Mutating a nanobody against a bacterial SLT domain protein

The target is a bacterial protein containing a transglycosylase SLT domain. The site is a largely helical surface that mixes aromatic, polar and charged side chains.

Target sequence: MFDRIRVHPELALSEGNSIAFAVRKTSPELNAALDEFLAKRRTGTLHGNMLINRYYRNLRFVTNATAEAERARFSELTELFRDNADEYGLDWLMIMAQGFQESRLDHSVISPAGAVGVMQLLPTTAADMGVDDVTVLEDNVLAGVRYVRYLMDNFFDEPALEPSERLLFALAAYNAGPGRVRQMRQAAAERGLDRNLWFNNVERIAAERIGRETVQYVANIYKYYVAYRLIVEQNLASEAAPE

The binder is a 126-residue nanobody that meets the site with its three binding loops, CDR1, CDR2 and CDR3.

Starting sequence: EVQLVESGGGLVQPGGSLRLSCAASGFPNFRAGWIHWVRRAPGKGEELVARIFPYFGITYYADSVKGRFTISADISKNTAYLQMNSLRVEDTAVYYCARVDRDIDAPHLQYSSDHWGQGTLVTVSS

A model of the two together, with the target as the first chain:
Amino acid sequence: MFDRIRVHPELALSEGNSIAFAVRKTSPELNAALDEFLAKRRTGTLHGNMLINRYYRNLRFVTNATAEAERARFSELTELFRDNADEYGLDWLMIMAQGFQESRLDHSVISPAGAVGVMQLLPTTAADMGVDDVTVLEDNVLAGVRYVRYLMDNFFDEPALEPSERLLFALAAYNAGPGRVRQMRQAAAERGLDRNLWFNNVERIAAERIGRETVQYVANIYKYYVAYRLIVEQNLASEAAPE
Amino acid sequence: EVQLVESGGGLVQPGGSLRLSCAASGFPNFRAGWIHWVRRAPGKGEELVARIFPYFGITYYADSVKGRFTISADISKNTAYLQMNSLRVEDTAVYYCARVDRDIDAPHLQYSSDHWGQGTLVTVSS
């Protein structure tokens, strides 16, 4: 359970109208915990360090002091996301971060294009994933998880793709269409970029050819994922404390 | 070119069994889409009988055939099957194999086109 900024298990996760990982510049205890978490994620590579610094800076500006409704939605949904993502071998925190990007975990959201619910699925897409009623919360999440797994296995199943990159490409494809993402990977290779890396590689082609929406979509999901990881690690540390 | 070819229809007595086959060719990824069995009885509209998504192994059956019909797929042969047991006179129809393609260049797998086989006649009669 996420709470405000005091590193409690109840710390809310959201951006905009609620608290995501609210890492304020004037909150040194939380900044120090975030710095320590990000140091563990830093690799010995320039690319990995650039990614960490990019999203660390963005996390430091995300604040919302009133997040009770979004904390409640996060708590209610944790078990649902975990159960469905685990069934399909997916990192449930990444899928939950995706749900936050899509709807801020609000199942009542319907887009102008007719995308429904927490995972923002068209009814026809949900039907393709074996879900007849996309307005049922549990089925909405199931269809979204199935669609991510489907994208990974049918469009991005290549030995050269690391599992984390397969997921990033699948997230991009969720937003832009898998054929378009594959075209962007080919174009990246033709430009001497690494077609097997999304960030700072295929992402750059996507920004040029299909616009900033998909780039922001994946970047935001990764940002929320890092924030969720921080909260989960702090909750585990709190539970392990001798008392 | 994309083709779906049904086979296995014929005349059978009530209570009998038939196995229909749907051989698919020209599809880039057979396992990654629904294969439907649809029937049309004389003077009636189309009824979805069963469907399978081979990659997920997920199936659907109409209430009218549940427990009597079984859909399956052999990915290595690009073929779907409909095992029809305990056949009734009201199962008499032309049975079609169908697949809906989605636009992979669009988000959310938007509709692209339908592909239908020629149909195979099943007659259940004394």
């Amino acid at each position: 359970m996420f709470d405000r900024i005091r590193v409690h298990p109840e710390l809310a996760l959201s951006e905009g109208n609620s608290i995501a990982f609210a890492v304020r510049k004037t909150s040194p205890e939380l900044n120090a915990a975030l710095d320590e978490f990000l140091a563990k994620r830093r690799t010995g590579t320039l690319h990995g360090n650039m990614l960490i610094n990019r999203y660390y800076r963005n996390l430091r500006f995300v604040t919302n002091a009133t997040a009770e409704a979004e904390r409640a939605r996060f708590s209610e949904l944790t078990e649902l996301f975990r159960d469905n993502a685990d069934e399909y071998g997916l990192d449930w925190l990444m899928i939950m971060a995706q749900g936050f990007q899509e709807s801020r975990l609000d199942h009542s959201v319907i887009s102008p294009a007719g995308a429904v619910g927490v995972m923002q699925l068209l009814p026809t897409t949900a039907a393709d994933m074996g879900v007849d009623d996309v307005t049922v919360l549990e089925d909405n999440v199931l269809a979204g998880v199935r669609y991510v797994r489907y994208l990974m296995d049918n469009f991005f199943d290549e030995p050269a793709l690391e599992p984390s990159e397969r997921l990033l490409f699948a997230l991009a494809a969720y937003n832009a269409g898998p054929g378009r993402v594959r075209q962007m990977r080919q174009a990246a290779a033709e430009r001497g970029l690494d077609r097997n890396l999304w960030f700072n590689n295929v992402e750059r082609i996507a920004a040029e050819r299909i616009g900033r929406e998909t780039v922001q979509y994946v970047a935001n999901i990764y940002k929320y994922y890092v924030a969720y990881r921080l909260i989960v690690e702090q909750n585990l540390a709190s539970e392990a404390a001798p008392e | 070119e994309v083709q779906l070819v049904e086979s296995g229809g014929g005349l059978v007595q009530p209570g009998g069994s038939l196995r229909l086959s749907c051989a698919a060719s020209g599809f880039p990824n057979f396992r990654a889409g629904w294969i439907h069995w649809v029937r049309r009885a004389p003077g009636k509209g189309e009824e979805l009988v069963a469907r399978i998504f081979p990659y997920f192994g997920i199936t659907y059956y109409a209430d009218s055939v549940k427990g009597r019909f079984t859909i399956s797929a052999d990915i290595s042969k690009n073929t779907a099957y409909l095992q029809m047991n305990s056949l009734r006179v009201e199962d008499t129809a032309v049975y079609y194999c169908a697949r809906v393609d989605r636009d992979i260049d669009a988000p959310h797998l938007q509709y692209s086109s339908d592909h239908w086989g020629q149909g195979t006649l099943v007659t259940v009669s004394s």

Numbering is sequential along each chain, with no antibody scheme. All structures and binding effects here are computed, so experiments might show something different. Mutations are always in the binder, and each variant is made from and compared with the parent sequence, the best design so far.

The first variant combines N29I, I104L and L109Y. In CDR1, N29 hydrogen-bonds to target N154. In CDR3, I104 rests on target F155 and G179, and L109 on target Y147 and Y150. Is binding impaired?

Result: Yes, predicted binding is impaired. No reliable pose emerges, so contacts cannot show which mutation is responsible.

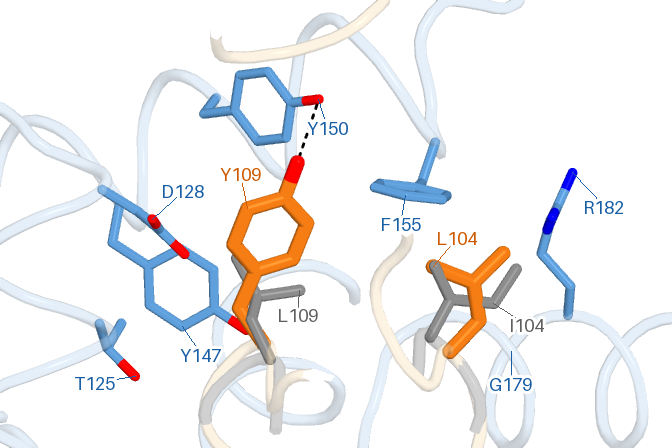
L109Y and I104L near target Y147, Y150 and F155, with old side chains gray, new ones orange and target residues blue. Each close-up shows one of several predicted models, with close polar atoms joined by dashes; the text follows the consensus of the predictions, so the two can differ.

I104D alone puts a negative charge in place of the isoleucine lying against target F155 and G179. Does it weaken binding?

Result: No, modelled binding looks unaffected, and the parent sequence stays. D104 keeps the F155 contact and a backbone hydrogen bond to G179, and adds a salt bridge to target R182. Binder A32 loses its backbone bond to target Y150, which may offset that gain.

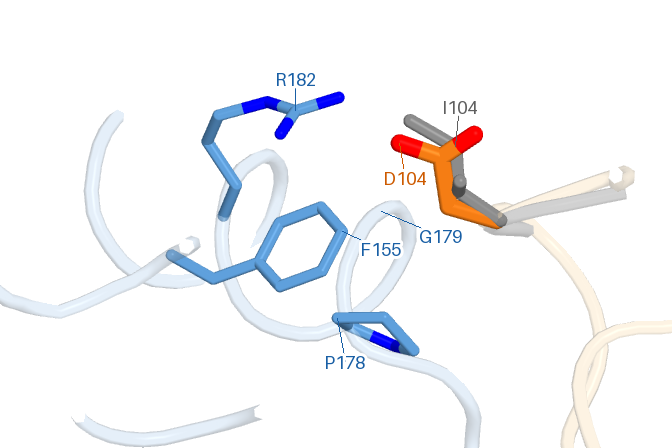
I104D beside target F155, G179 and R182.

R102F, I104D and A106L all alter CDR3. R102 forms a salt bridge with target D128, I104 touches target F155 and G179, and A106 grazes target A176, G177 and P178. Should you worry about binding?

Result: No, it is predicted to improve greatly, and this variant becomes the parent sequence. F102 lies against D128, D104 pairs with target R182, and L106 remains peripheral. Binder W34 also gains a hydrogen bond to the D128 side chain. Since I104D alone is neutral, the gain probably needs one or both of the other mutations.

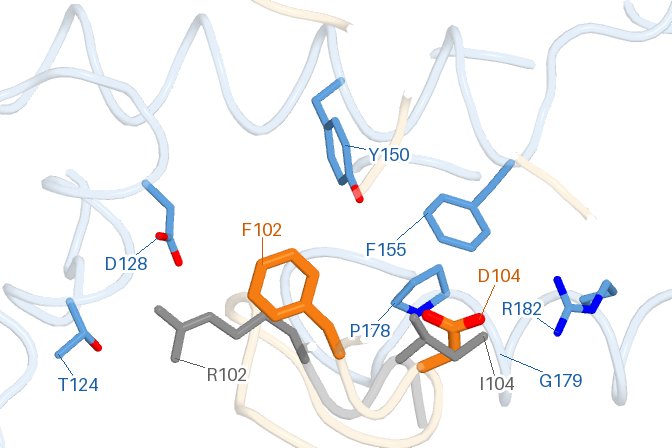
I104D and R102F with target D128, F155 and R182.

A32Y, D104W and L109Q come together. In CDR1, A32 sits against target Y150 and N154. D104 pairs with target R182, while L109 nestles among target T125, D128, M129, Y147 and Y150. Is binding stronger or weaker?

Result: Much weaker, by prediction, with no dependable pose. Crowding at 32, a lost salt bridge and a polar group at 109 are all plausible causes.

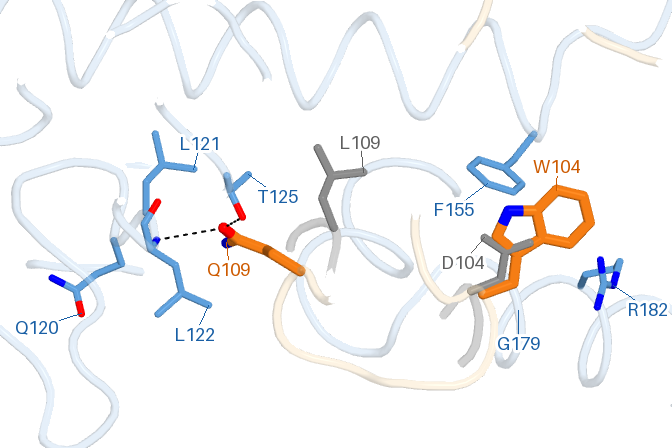
L109Q and D104W with target L122, T125, F155 and R182.

Consider W34N in CDR1 with Y55T and I58Y in CDR2. W34 bonds to target D128, Y55 leans on target Y150 and bonds to D153, and I58 touches target G130. Keep or toss?

Result: Toss; computed binding worsens sharply. N34 still bonds to D128, T55 bonds to target N154, and Y58 to target Y88 and R146. The new hydrogen bonds may not repay the packing lost with two aromatic rings.

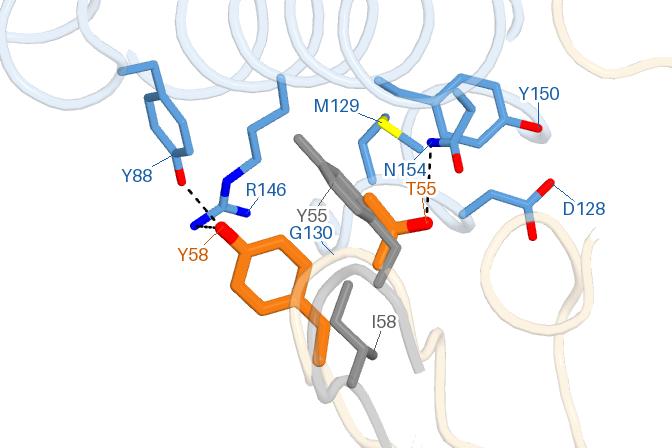
I58Y and Y55T with target Y88, R146, Y150 and N154.

Y55W enlarges the ring that touches target Y150 and hydrogen-bonds to target D153. Is binding impaired?

Result: Yes, the model finds it impaired. W55 keeps the D153 bond but loses Y150, suggesting that tyrosine's shape better serves both neighbours.

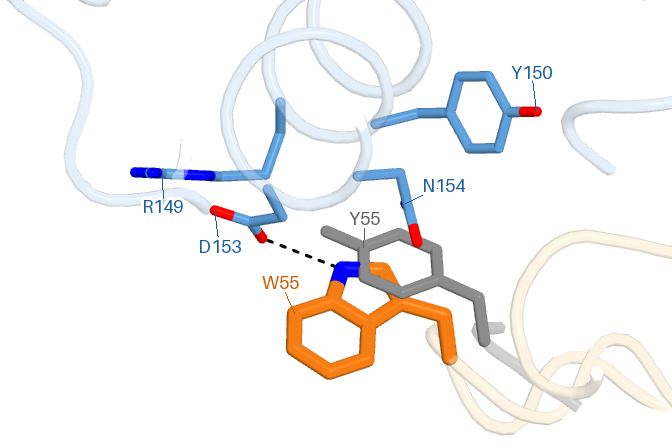
Y55W beside target R149, Y150, D153 and N154.

A32I, W34Y and L109H replace the alanine against target Y150 and N154, the tryptophan on target D128, and the leucine by target M129, Y147 and Y150. Do they weaken binding?

Result: Yes, severely in the prediction, and the pose is too uncertain to read. As before, bulk at 32 accompanies polarity at 109, so neither can be blamed alone, nor W34Y cleared.

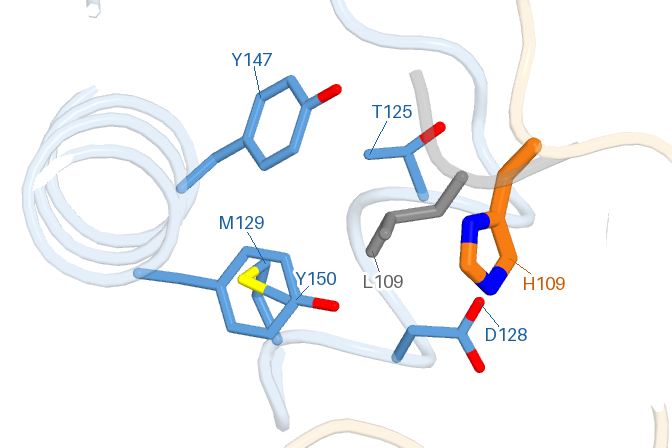
L109H, laid onto the parent's pose, with target M129, Y147 and Y150.

Take R31L, F102R and D104Y. In CDR1, R31 hydrogen-bonds to target N154 and the backbone of D153. F102 covers target D128, and D104 pairs with target R182. Is there reason to fear for binding?

Result: Yes, it is predicted to worsen greatly. The pose shifts: L31 has no lasting partner, binder A32 loses its contacts, and Y104 moves over to target D128, Y147 and Y150. R102 regains the D128 salt bridge, apparently too little compensation.

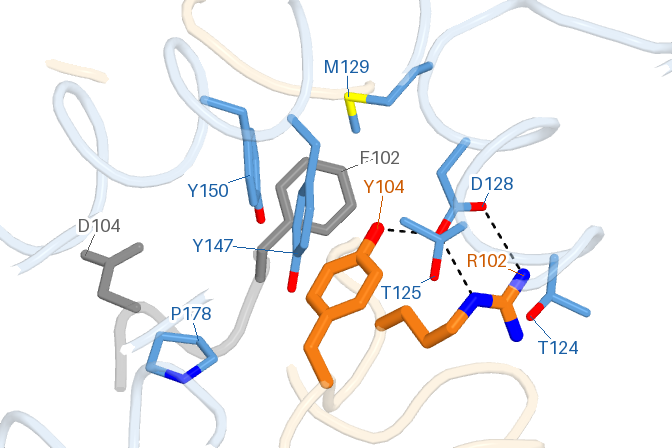
D104Y and F102R with target D128, Y147 and Y150, the parent laid onto the new pose.

R31L alone removes the arginine that bonds to target D153 and N154. Which word fits its binding, stronger or weaker?

Result: Weaker, by a large predicted margin. Leucine's side chain cannot donate hydrogen bonds and finds no stable contact. Binder R51 gains a salt bridge to target D128, but the lost bonds seem to matter more. This mutation could account for much of the previous variant's decline.

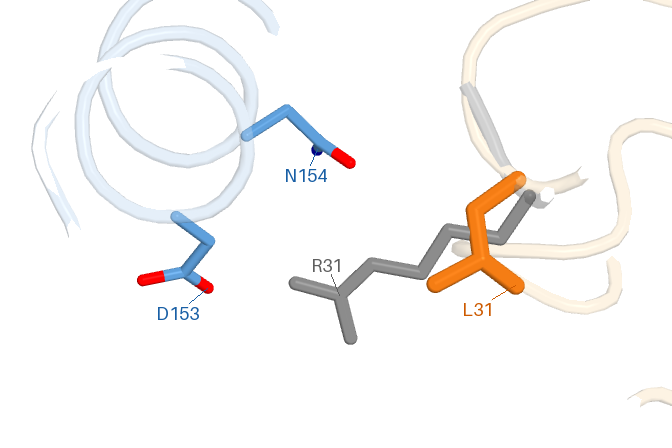
R31L beside target D153 and N154.

N29L swaps the amide that hydrogen-bonds to target N154 for a nonpolar group of similar size. Keep or toss?

Result: Toss; expected binding falls steeply. L29 makes no persistent contact, binder R31 loses N154 while gaining a salt bridge to target D157, and binder A32 leaves target Y150. N29 therefore seems to help position its CDR1 neighbours.

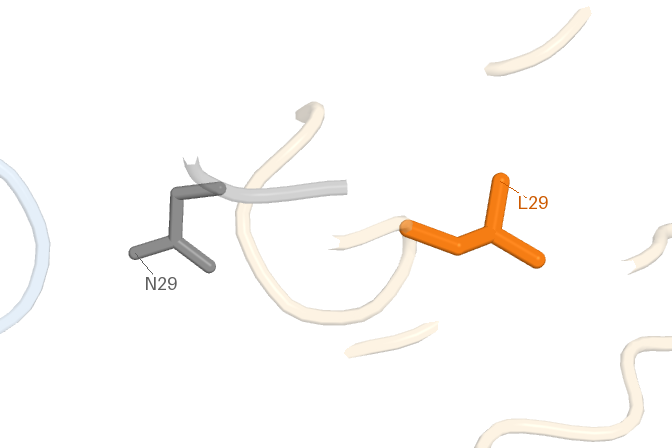
N29L, with the parent laid onto the new pose and no target residue close enough to draw.

H108R changes a CDR3 histidine that touches target L122, T125 and Y174, and whose backbone bonds to target T125 and Y147. Is binding impaired?

Result: No, predicted binding is preserved, though the parent sequence stays. R108 retains the L122 contact and both backbone bonds, which need no particular side-chain group and may explain the tolerance.

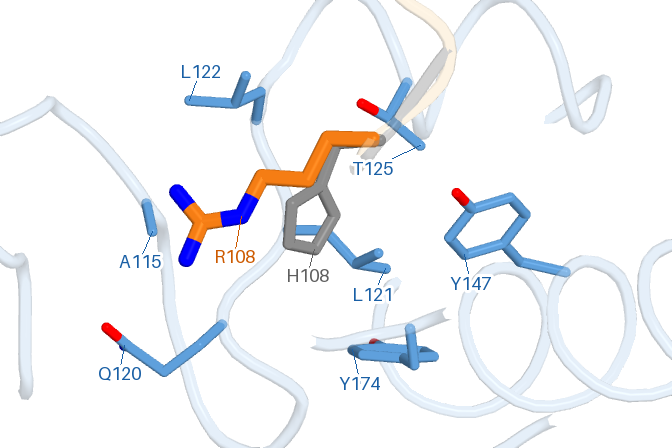
H108R among target L122, T125, Y147 and Y174.

A32V, L106I and L109G are combined. A32 adjoins target Y150 and N154, L106 brushes target G177 and P178, and L109 fills the space by target M129, Y147 and Y150. Do they weaken binding?

Result: Yes, modelled binding is far weaker, with no trustworthy pose. Glycine removes a well-packed side chain and loosens the backbone, a likely cause, although valine may also crowd position 32.

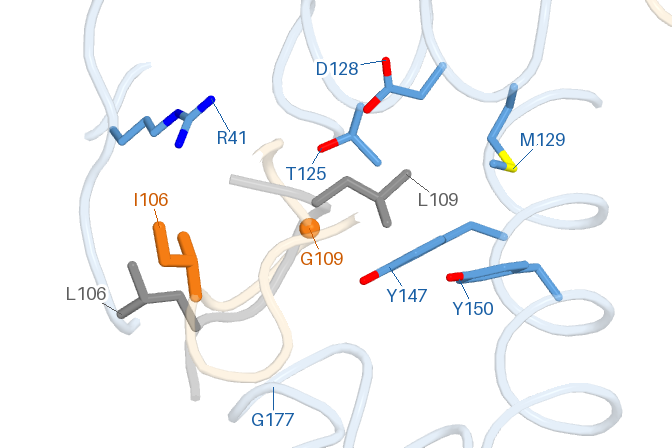
L109G and L106I with target M129, Y147, Y150 and G177.

H108L makes the residue against target L122, T125 and Y174 nonpolar. Should you worry about binding?

Result: No, it is predicted to improve, and H108L joins the parent sequence. L108 keeps both backbone bonds and settles against target L122, T125 and Y147. Leucine probably fits this largely nonpolar patch better than histidine or arginine.

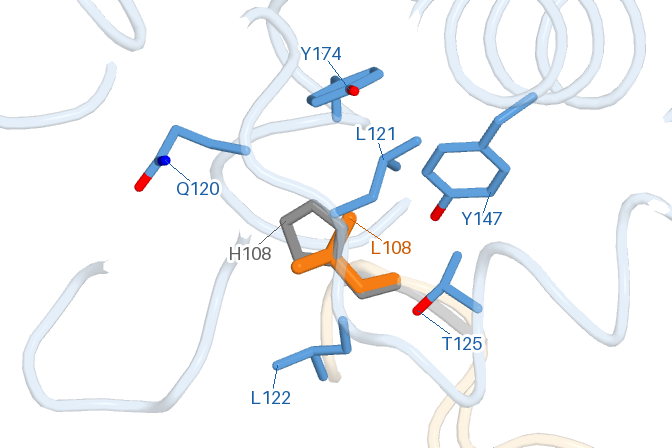
H108L among target L122, T125, Y147 and Y174.

Now take P54L, L106A and L109F. In CDR2, P54 has no regular target contact. L106 skims target G177 and P178, and L109 touches target T125, M129, Y147 and Y150. Stronger or weaker?

Result: Much weaker in the model. L54 and A106 make little or no contact. F109 keeps leucine's partners and adds target D128, but binder L108 stops packing against T125 and Y147. The ring may displace its neighbour, or losing proline may reshape CDR2.

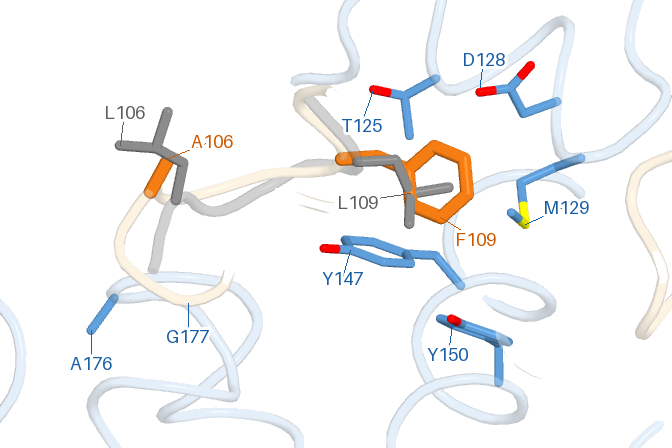
L109F and L106A with target T125, Y147, Y150 and A176.

A32S, F102Y and L108R each add polarity. A32 bonds through its backbone to target Y150, F102 rests on target D128, and L108 on target L122, T125 and Y147. Keep or toss?

Result: Toss; predicted binding is far worse. S32 bonds to target N154, Y102 bonds to D128, and R108 forms a salt bridge with target E102. However, binder positions 32 and 55 both lose Y150, and binder R31 loses N154. The new polar links may come at the expense of more useful contacts.

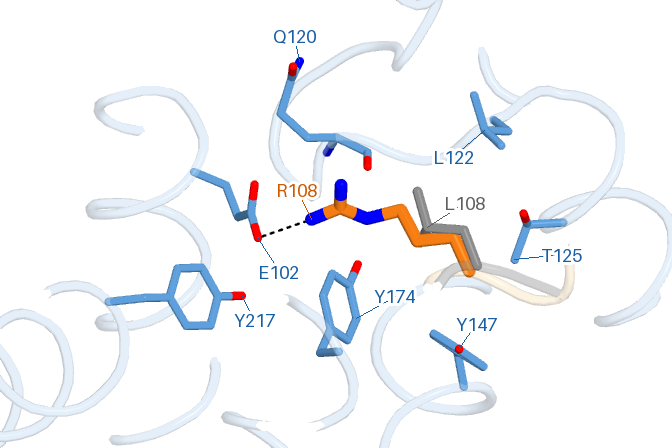
L108R with target E102, Q120, Y147 and Y174.

Y55M, D104Y and L108F replace the tyrosine bonded to target D153, the aspartate paired with target R182, and the leucine on target L122, T125 and Y147. Is binding impaired?

Result: Yes, computed binding is greatly impaired. M55 loses the D153 hydrogen bond, Y104 trades its salt bridge for a bond to target Y150, and F108 reaches target L121 and Y174 but loses the backbone bond to T125. Any of these could contribute.

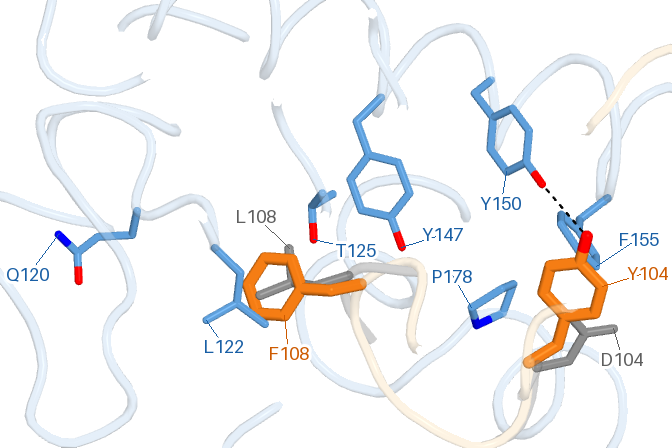
L108F and D104Y with target L122, T125, Y150 and F155.

The best design overall carries R102F, I104D, A106L and H108L. It is predicted to bind far better than the start, with a confidently modelled interface.

Final sequence: EVQLVESGGGLVQPGGSLRLSCAASGFPNFRAGWIHWVRRAPGKGEELVARIFPYFGITYYADSVKGRFTISADISKNTAYLQMNSLRVEDTAVYYCARVDFDDDLPLLQYSSDHWGQGTLVTVSS

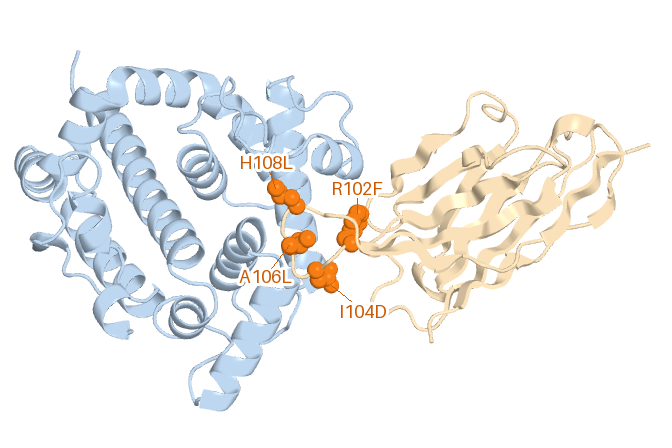
The final complex, with the target pale blue, the binder pale orange and the mutated side chains as orange spheres.

The predictions favor a binder that grips target Y150, D153 and N154 with hydrogen-bonding side chains at 29 and 31 and tyrosine at 55. Single mutations support keeping N29, R31 and Y55, and choosing leucine at 108 to face target L122, T125 and Y147.

Less directly, combined mutations favor small alanine at 32, tryptophan at 34 and phenylalanine at 102 beside target D128, and leucine at 109 against target Y147 and Y150. Aspartate at 104 complements target R182, although it brings no predicted gain alone.

The predictions argue against leucine at 29 or 31 and tryptophan at 55 and, more tentatively, against enlarging 32, placing aromatics at 104 or replacing L109. Extra hydrogen bonds or salt bridges appear to offer little when the existing contacts around target Y150 and N154 are lost.